# Stepwise changes to a minibinder for a TfoX N-terminal domain-containing protein

The target was a TfoX N-terminal domain-containing protein from Hyphomicrobiales.

Target sequence: MAVSSEYKAFVLEALDPLGDIRIRNMFGGAGVYYRDLMFGLIASETLHFKADDINKGAFEDEGMTQFLYEAPPKDGKEGRKISMSYWEIPGRLYDEPEELIEWAKAAIEAATRNKKTKPKRKKTSKKKLAGRKK

Starting minibinder sequence: DEEIEEFLKEFFPVKAGPSKEDILYLLENAELFALIFVKNEEIKKIVKEMVKEIKKVDSLEEIRKIIKRAIEKIKKVDPNVATELLEYLN

Backbone model:
Amino acid sequence: MAVSSEYKAFVLEALDPLGDIRIRNMFGGAGVYYRDLMFGLIASETLHFKADDINKGAFEDEGMTQFLYEAPPKDGKEGRKISMSYWEIPGRLYDEPEELIEWAKAAIEAATRNKKTKPKRKKTSKKKLAGRKK
Amino acid sequence: DEEIEEFLKEFFPVKAGPSKEDILYLLENAELFALIFVKNEEIKKIVKEMVKEIKKVDSLEEIRKIIKRAIEKIKKVDPNVATELLEYLN
């Protein structure tokens, strides 16, 4: 069952000062987007924000948790725990609207950095196009 | 089947459609959600393989075929999950 319309409306209202927020259901959860950039995730009626090494310390200081995926066992080892890079936000932020928006902006920045570091595996196809002048 | 094909045609417009990078971004996010929320391991595998296959091609036509095949496989396992993926891509 997808995230409730009531909870989505609650999140949209809380994030309204950012503008251009959209929530899309997916596989029983929902992604929270700023324009075309996903920076948030809703699971079990709980909002999570994207974090990387720059902003995750704030979540850790608040004792928040992140999604960890446990990969199936390989090489005879217990499944690896893989960080999903989305952290539950502190509930207190819903009483601190301006701070919530600053955390959301930090999450948007983390998502932007993550998208910019995506490998450019099309290097070989691009070289032939560049028509090196010659 | 016909519903999937018709939807994918509109998602991949001939002229002003999304780039491979845009499609891959959406589908990598969908893969993340499958890992978190989908309990059926067969469906997780189908989504993972779909993303892996798309990374290997540059043609939007080939990408459309890969997506269609993945959705058809998912539909045979759990039609509701297939519908959710189609709606997500809309």
């Amino acid at each position: 069952m997808a995230v409730s319309s009531e909870y989505k409306a609650f999140v949209l209202e809380a994030l309204d000062p950012l503008g251009d927020i959209r929530i899309r259901n997916m596989f029983g959860g929902a992604g929270v987007y700023y324009r075309d950039l996903m920076f948030g995730l809703i699971a079990s009626e709980t909002l999570h924000f994207k974090a990387d090494d720059i902003n995750k310390g704030a979540f850790e200081d608040e004792g928040m948790t992140q999604f960890l995926y446990e990969a199936p066992p390989k090489d005879g080892k217990e499944g690896r725990k893989i960080s999903m890079s989305y952290w539950e936000i502190p509930g207190r932020l819903y009483d601190e609207p301006e701070e919530l928006i600053e955390w959301a902006k930090a999450a948007i920045e983390a998502a932007t950095r993550n998208k910019k570091t995506k490998p450019k595996r099309k290097k070989t196809s691009k070289k032939k196009l560049a028509g090196r002048k010659k | 089947d016909e519903e999937i094909e018709e939807f994918l045609k509109e998602f991949f417009p001939v002229k002003a459609g999304p780039s491979k990078e845009d499609i891959l971004y959406l589908l990598e996010n969908a893969e993340l959600f499958a890992l978190i929320f989908v309990k059926n391991e067969e469906i997780k595998k189908i989504v993972k393989e779909m993303v892996k296959e798309i990374k290997k091609v540059d043609s939007l036509e080939e990408i459309r075929k890969i997506i269609k095949r993945a959705i058809e496989k998912i539909k045979k396992v759990d039609p509701n999950v297939a519908t959710e993926l189609l709606e997500y891509l809309n």

Every structure and every verdict on binding came from computed predictions, not from measurement.

## Step 1: p.Asp22Glu and p.Ile71Leu

With p.Asp22Glu in helix 2 and p.Ile71Leu in helix 4, the binder was predicted to bind better, and it became the parent sequence. Neither position held a steady contact with the target before or after. Elsewhere, binder Glu21 met target Pro119, while binder Ile36 left target Met84, binder Phe37 left target Phe27, and binder Tyr88 lost its hydrogen bond to target Tyr33. These contacts did not explain the gain, and neither change could be credited separately.

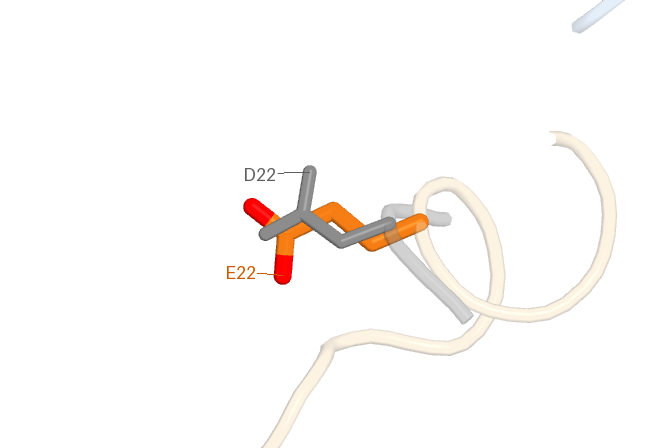
The p.Asp22Glu change, with the old side chain in gray and the new in orange; target residues, otherwise blue, are too distant to appear. In every panel, a dashed line is a polar contact in that particular model; the description keeps to bonds found in a majority of the models.

## Step 2: p.Ile36Lys and p.Tyr88Phe

Combining p.Ile36Lys in helix 2 with p.Tyr88Phe in helix 5 made predicted binding far worse, and both were discarded. In the parent sequence, Ile36 lay against target Phe67, while Tyr88 rested on target Met26 and made a backbone hydrogen bond to target Arg24. The variant could not be placed reliably on the target, so its contacts were unknown. Putting a charge against a hydrophobic ring was a plausible cause, although loss of the tyrosine hydroxyl could have contributed.

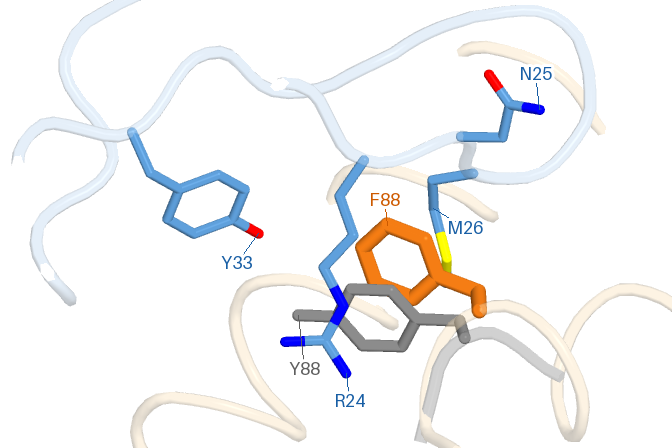
The p.Tyr88Phe change, overlaid on the parent pose beside target Arg24, Asn25, Met26 and Tyr33.

## Step 3: p.Leu35Asp

The helix 2 variant p.Leu35Asp was predicted to bind worse and was not kept. Binder Leu35 had packed against target Tyr69 and Met84, whereas aspartate only grazed Tyr69. The binder shifted, and its Ile36 picked up both of those target residues, but its Leu32 lost target Tyr86 and its Phe33 lost target Phe27. A short, charged side chain probably suited this nonpolar patch poorly, since a carboxylate is costly to remove from water.

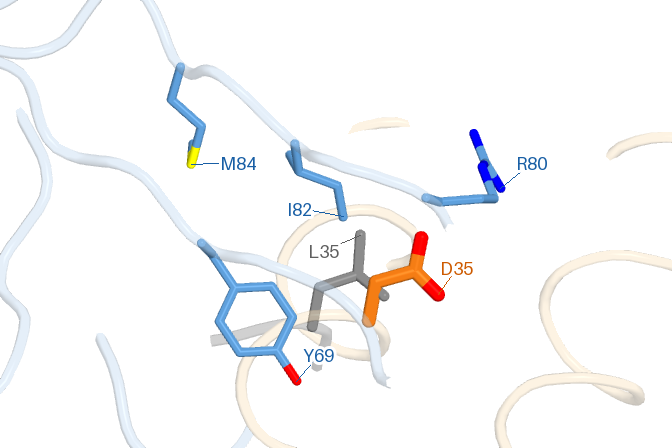
The p.Leu35Asp change with target Tyr69, Arg80, Ile82 and Met84.

## Step 4: p.Ile36Thr and p.Asn80Ser

Next came p.Ile36Thr in helix 2 and p.Asn80Ser in helix 5, giving a design predicted to bind far worse. Threonine still reached target Phe67, and binder position 80 had no stable contact in either form. However, the pose moved: binder Leu35 lost target Met84, although binder Glu84 gained a hydrogen bond to the backbone of target Phe27. Threonine is branched like isoleucine but smaller and polar, which may have weakened the hydrophobic packing. The two effects were not separated, and the parent sequence stood.

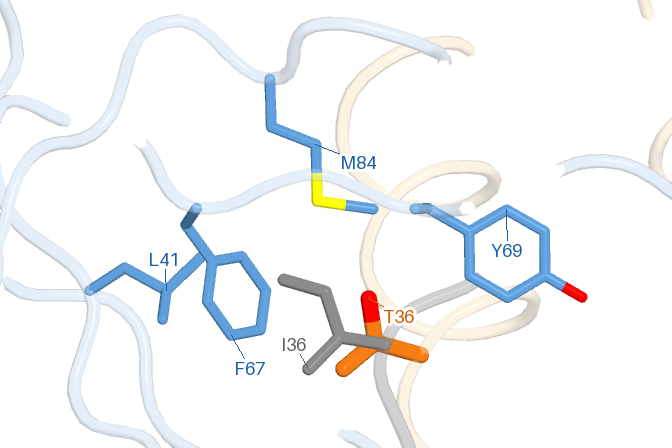
The p.Ile36Thr change among target Leu41, Phe67, Tyr69 and Met84.

## Step 5: p.Glu41Gln and p.Lys44Pro

Two changes in helix 3, p.Glu41Gln and p.Lys44Pro, worsened predicted binding and were dropped. Binder Glu41 had brushed target Tyr69 and Pro72, and binder Lys44 had brushed the same tyrosine; neither replacement kept a steady contact. Packing along helix 2 also rearranged, with both gains and losses. Proline lacks the backbone hydrogen that helps hold a helix together, so local distortion was one possible explanation.

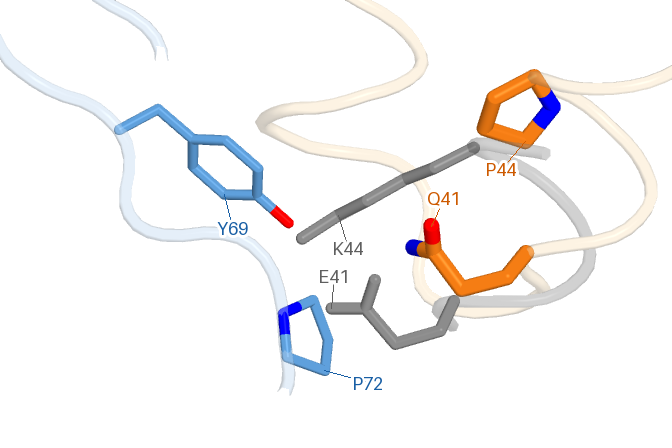
The p.Glu41Gln and p.Lys44Pro changes near target Tyr69 and Pro72.

## Step 6: p.Phe7Val

After p.Phe7Val in helix 1, the design was predicted to bind about as well as the parent sequence, which was retained. Neither side chain engaged the target, and only the contact between binder Glu21 and target Pro119 disappeared. Lying outside the interface probably made this position tolerant of a smaller residue.

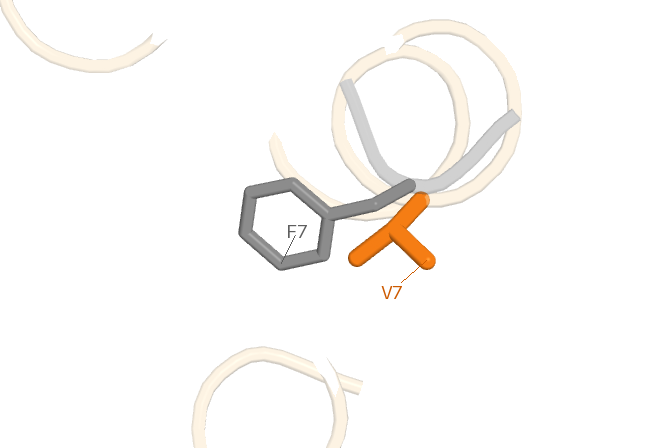
The p.Phe7Val change, with no target residue near enough to be drawn.

## Step 7: p.Lys48Met

The single change p.Lys48Met in helix 3 yielded a design predicted to bind better, which became the new parent sequence. Lysine had made no lasting contact, while methionine lightly touched target Tyr69. Binder Phe37 also gained target Leu41, and binder Glu84 formed a hydrogen bond to the backbone of target Phe27, though binder Glu21 lost target Pro119. A flexible, nonpolar side chain plausibly suited the tyrosine ring, but with so light a contact, part of the benefit may have been indirect.

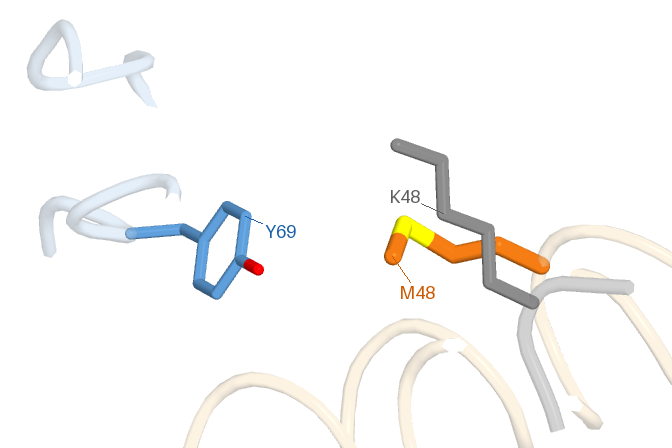
The p.Lys48Met change beside target Tyr69.

## Step 8: p.Asn29His and p.Tyr88Leu

A variant carrying p.Asn29His in helix 2 and p.Tyr88Leu in helix 5 was predicted to bind much worse and was set aside. Histidine kept the asparagine's contact with target Met38 and added target Met26. Leucine kept the tyrosine's backbone hydrogen bond to target Arg24 and its packing on target Met26, and added target Phe27. The contacts alone therefore did not account for the decline. The binder did shift, suggesting that one or both new shapes fitted the original pose poorly.

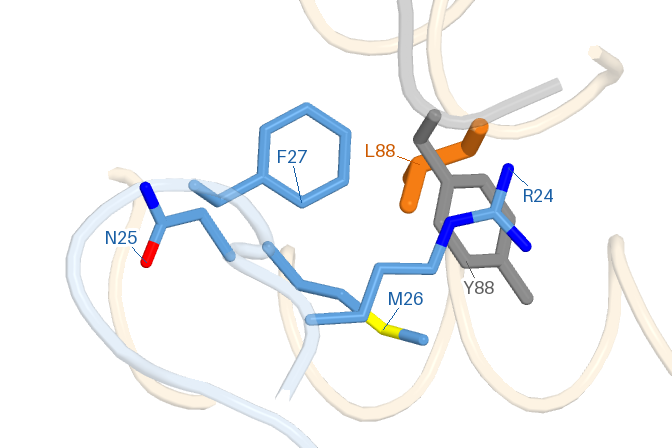
The p.Tyr88Leu change, with the old binder overlaid on the new pose beside target Arg24, Asn25, Met26 and Phe27.

## Step 9: p.Leu32Tyr

Introducing p.Leu32Tyr into helix 2 led to far worse predicted binding, so leucine stayed. It had nestled among target Leu41, Met84 and Tyr86, whereas tyrosine contacted target Phe67 and Met84. As the pose moved, binder Phe33, Leu35 and Phe37 lost target Gly31, Met84 and Leu41, respectively. The larger, rigid ring was probably too bulky for the site and displaced its neighbors along the helix.

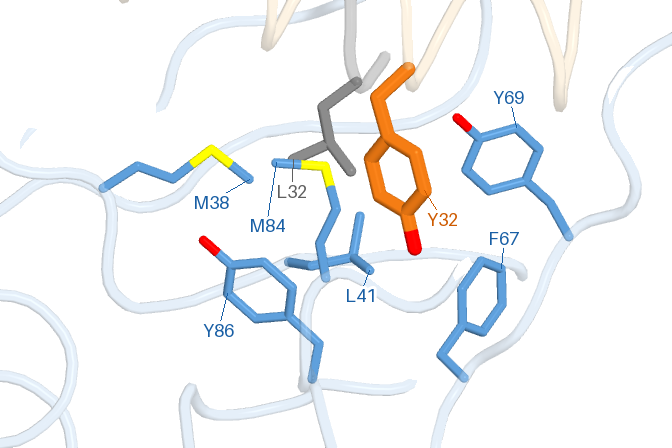
The p.Leu32Tyr change with target Met38, Leu41, Phe67, Tyr69, Met84 and Tyr86.

## Step 10: p.Phe33Leu

With p.Phe33Leu, also in helix 2, the binder was predicted to bind worse, and the change was rejected. Phenylalanine had spanned target Met26, Phe27, Gly29, Ala30, Gly31, Met38 and Leu41. Leucine retained only the two methionines and Leu41, and binder Leu32 and Phe37 lost contacts too. Glycine and alanine offer little side chain to meet a partner, so leucine seemingly lacked the reach to cover that stretch of the target.

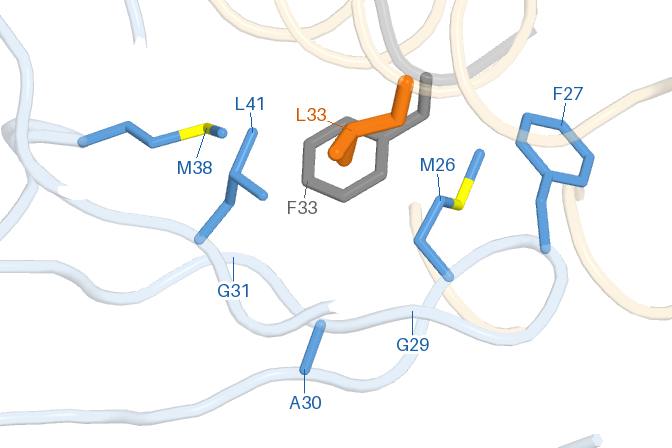
The p.Phe33Leu change among target Met26, Phe27, Gly29, Ala30, Gly31, Met38 and Leu41.

## Step 11: p.Leu35Met and p.Glu84Val

Pairing p.Leu35Met in helix 2 with p.Glu84Val in helix 5 gave a design predicted to bind far worse, and neither was kept. The new methionine held target Tyr69 but exchanged target Met84 for Pro72, which binder Lys44 and Lys45 now also contacted. Valine still lay against target Phe27 but could not reproduce the glutamate's hydrogen bond to its backbone. Either loss might have mattered, as might valine's low preference for helices.

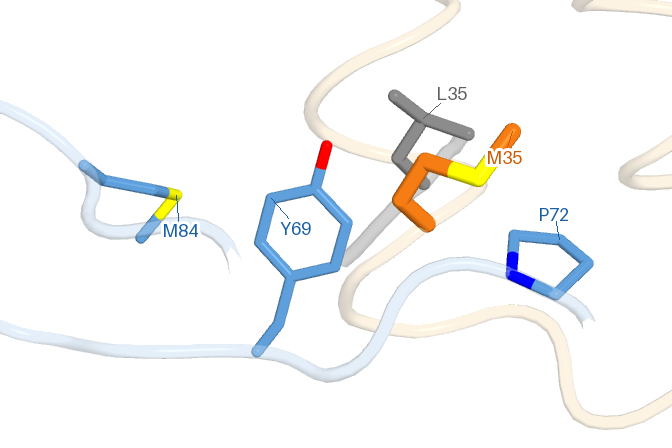
The p.Leu35Met change near target Tyr69, Pro72 and Met84.

## Step 12: p.Leu26Lys and p.Phe33Met

The helix 2 changes p.Leu26Lys and p.Phe33Met together improved predicted binding, and both entered the parent sequence. Methionine preserved all of the phenylalanine's target contacts except Gly31; its long, unbranched chain apparently reached where leucine had not in step 10. Binder Tyr88 regained its hydrogen bond to target Tyr33, while binder Leu32 and Phe37 lost target Leu41.

Binder Leu26 had made no steady contact, and the lysine replacing it sat near target Arg24, a pairing of like charges that is normally unfavorable. Methionine thus offered the readier explanation, but neither change was tried alone.

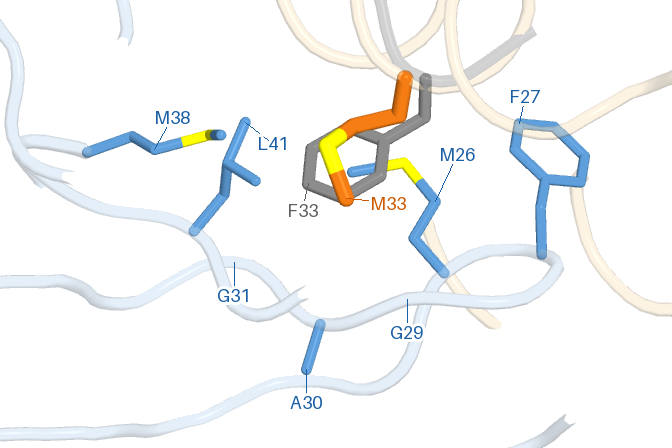
The p.Phe33Met change among target Met26, Phe27, Gly29, Ala30, Gly31, Met38 and Leu41.

## Step 13: p.Ala30Ile and p.Asn80Ser

Adding p.Ala30Ile in helix 2 and p.Asn80Ser in helix 5 left predicted binding essentially unchanged, and neither was adopted. Alanine had skimmed target Met26 and Phe27. Isoleucine packed against that phenylalanine, but binder Val81 lost it, perhaps an even trade. Binder position 80 again stayed clear of the target. Tolerance of serine here hinted that p.Ile36Thr had been the more damaging change in step 4.

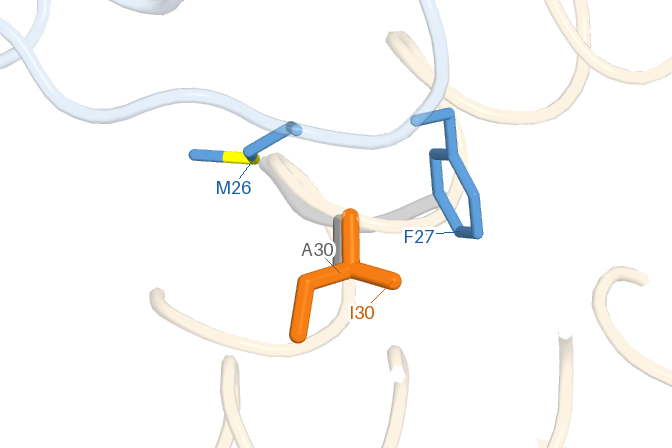
The p.Ala30Ile change beside target Met26 and Phe27.

## Step 14: p.Ala30Gln and p.Leu35Val

When helix 2 received p.Ala30Gln and p.Leu35Val, the design was predicted to bind worse, and the parent sequence stood. Glutamine, like alanine, made only glancing contact with target Met26 and Phe27. Valine kept target Tyr69 but lost target Met84, and binder Tyr88 lost its backbone hydrogen bond to target Arg24. Aspartate, methionine and valine had each given up the Met84 contact, suggesting that leucine's shape mattered at binder position 35, although only aspartate was tested alone.

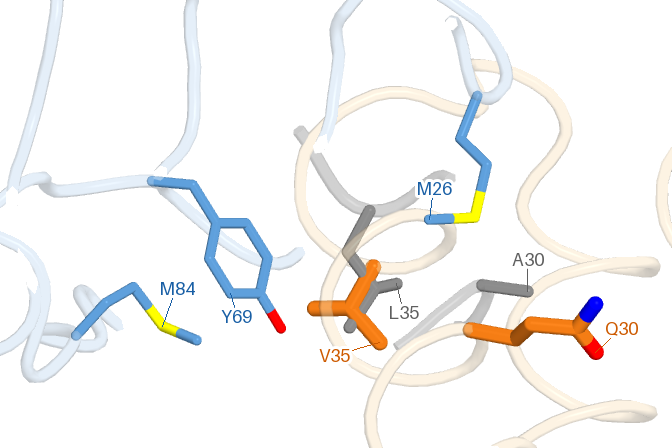
The p.Leu35Val and p.Ala30Gln changes with target Met26, Tyr69 and Met84.

## Step 15: p.Glu28Lys and p.Glu84Met

With p.Glu28Lys in helix 2 and p.Glu84Met in helix 5, predicted binding was about the same, and the pair was not carried forward. Binder position 28 had no stable target contact with either charge. Methionine packed against target Phe27 as glutamate had, but without the hydrogen bond. That bond thus appeared dispensable, making its loss a less likely explanation for step 11.

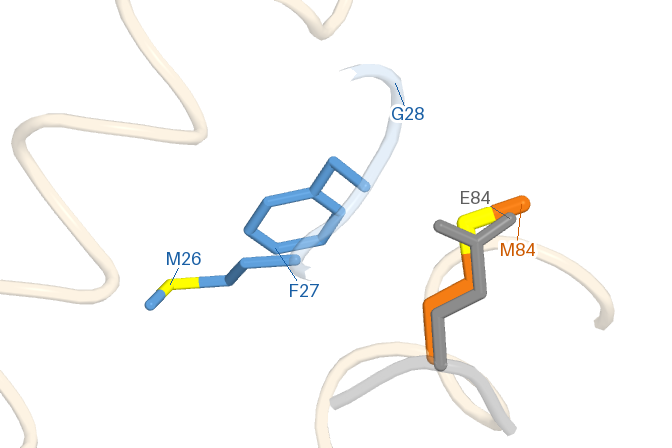
The p.Glu84Met change near target Met26, Phe27 and Gly28.

## Step 16: p.Ile36Leu and p.Glu41Arg

The combination of p.Ile36Leu in helix 2 and p.Glu41Arg in helix 3 was predicted to bind worse and was discarded. Isoleucine had bridged target Phe67 and Met84, whereas leucine reached only Phe67. The faint contact at binder position 41 moved from target Tyr69 to Pro73, and binder Met48 lost its packing on that tyrosine. Either the altered branching or the long, positive arginine could have loosened this patch.

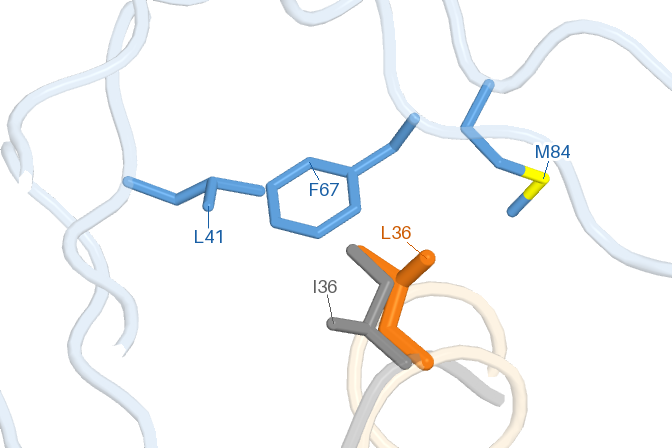
The p.Ile36Leu change with target Leu41, Phe67 and Met84.

## The resulting design

The best design arose in step 12 and was predicted to bind far better than the starting minibinder. It carried p.Asp22Glu, p.Leu26Lys, p.Phe33Met, p.Lys48Met and p.Ile71Leu.

Final sequence: DEEIEEFLKEFFPVKAGPSKEEILYKLENAELMALIFVKNEEIKKIVMEMVKEIKKVDSLEEIRKIIKRALEKIKKVDPNVATELLEYLN

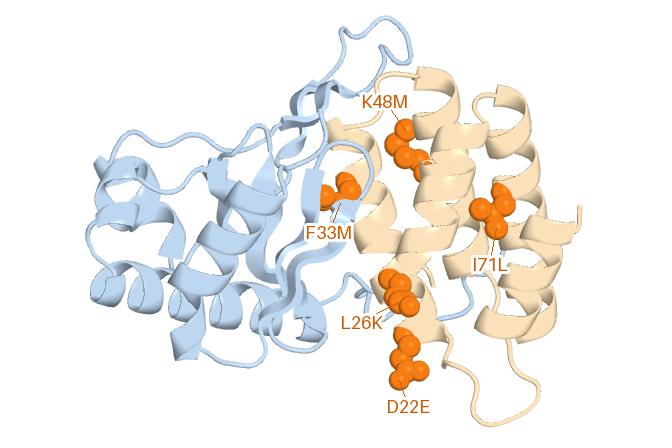
The final complex, with the target in pale blue, the binder in pale orange and side chains that differ from the start as orange spheres.

## What this target wanted from a binder

The predictions favored a closely fitted hydrophobic face on helix 2. Binder position 33 called for a nonpolar side chain with reach, methionine or phenylalanine, to span target Met26, Phe27, Gly29, Ala30, Met38 and Leu41. Binder Leu32, Leu35 and Ile36 covered target Met84 and the rings of target Phe67, Tyr69 and Tyr86, and every variant that altered one of the three fared worse. In helix 3, methionine was preferred to lysine at position 48, beside target Tyr69.

Target Phe27 was the other focus, surrounded also by binder Ala34, Phe37, Val38, Val81, Glu84 and Leu85. Of these, only position 84 was varied, and it appeared to accept methionine as well as glutamate. Binder Tyr25 and Tyr88 added hydrogen bonds; both variants lacking Tyr88 fared far worse, though each carried a second change.

The predictions argued against a bulky ring at binder position 32, a short branched residue at 33 and a negative charge at 35. Less firmly, because the changes came in pairs, they also disfavored polar or charged residues at position 36 and proline in helix 3.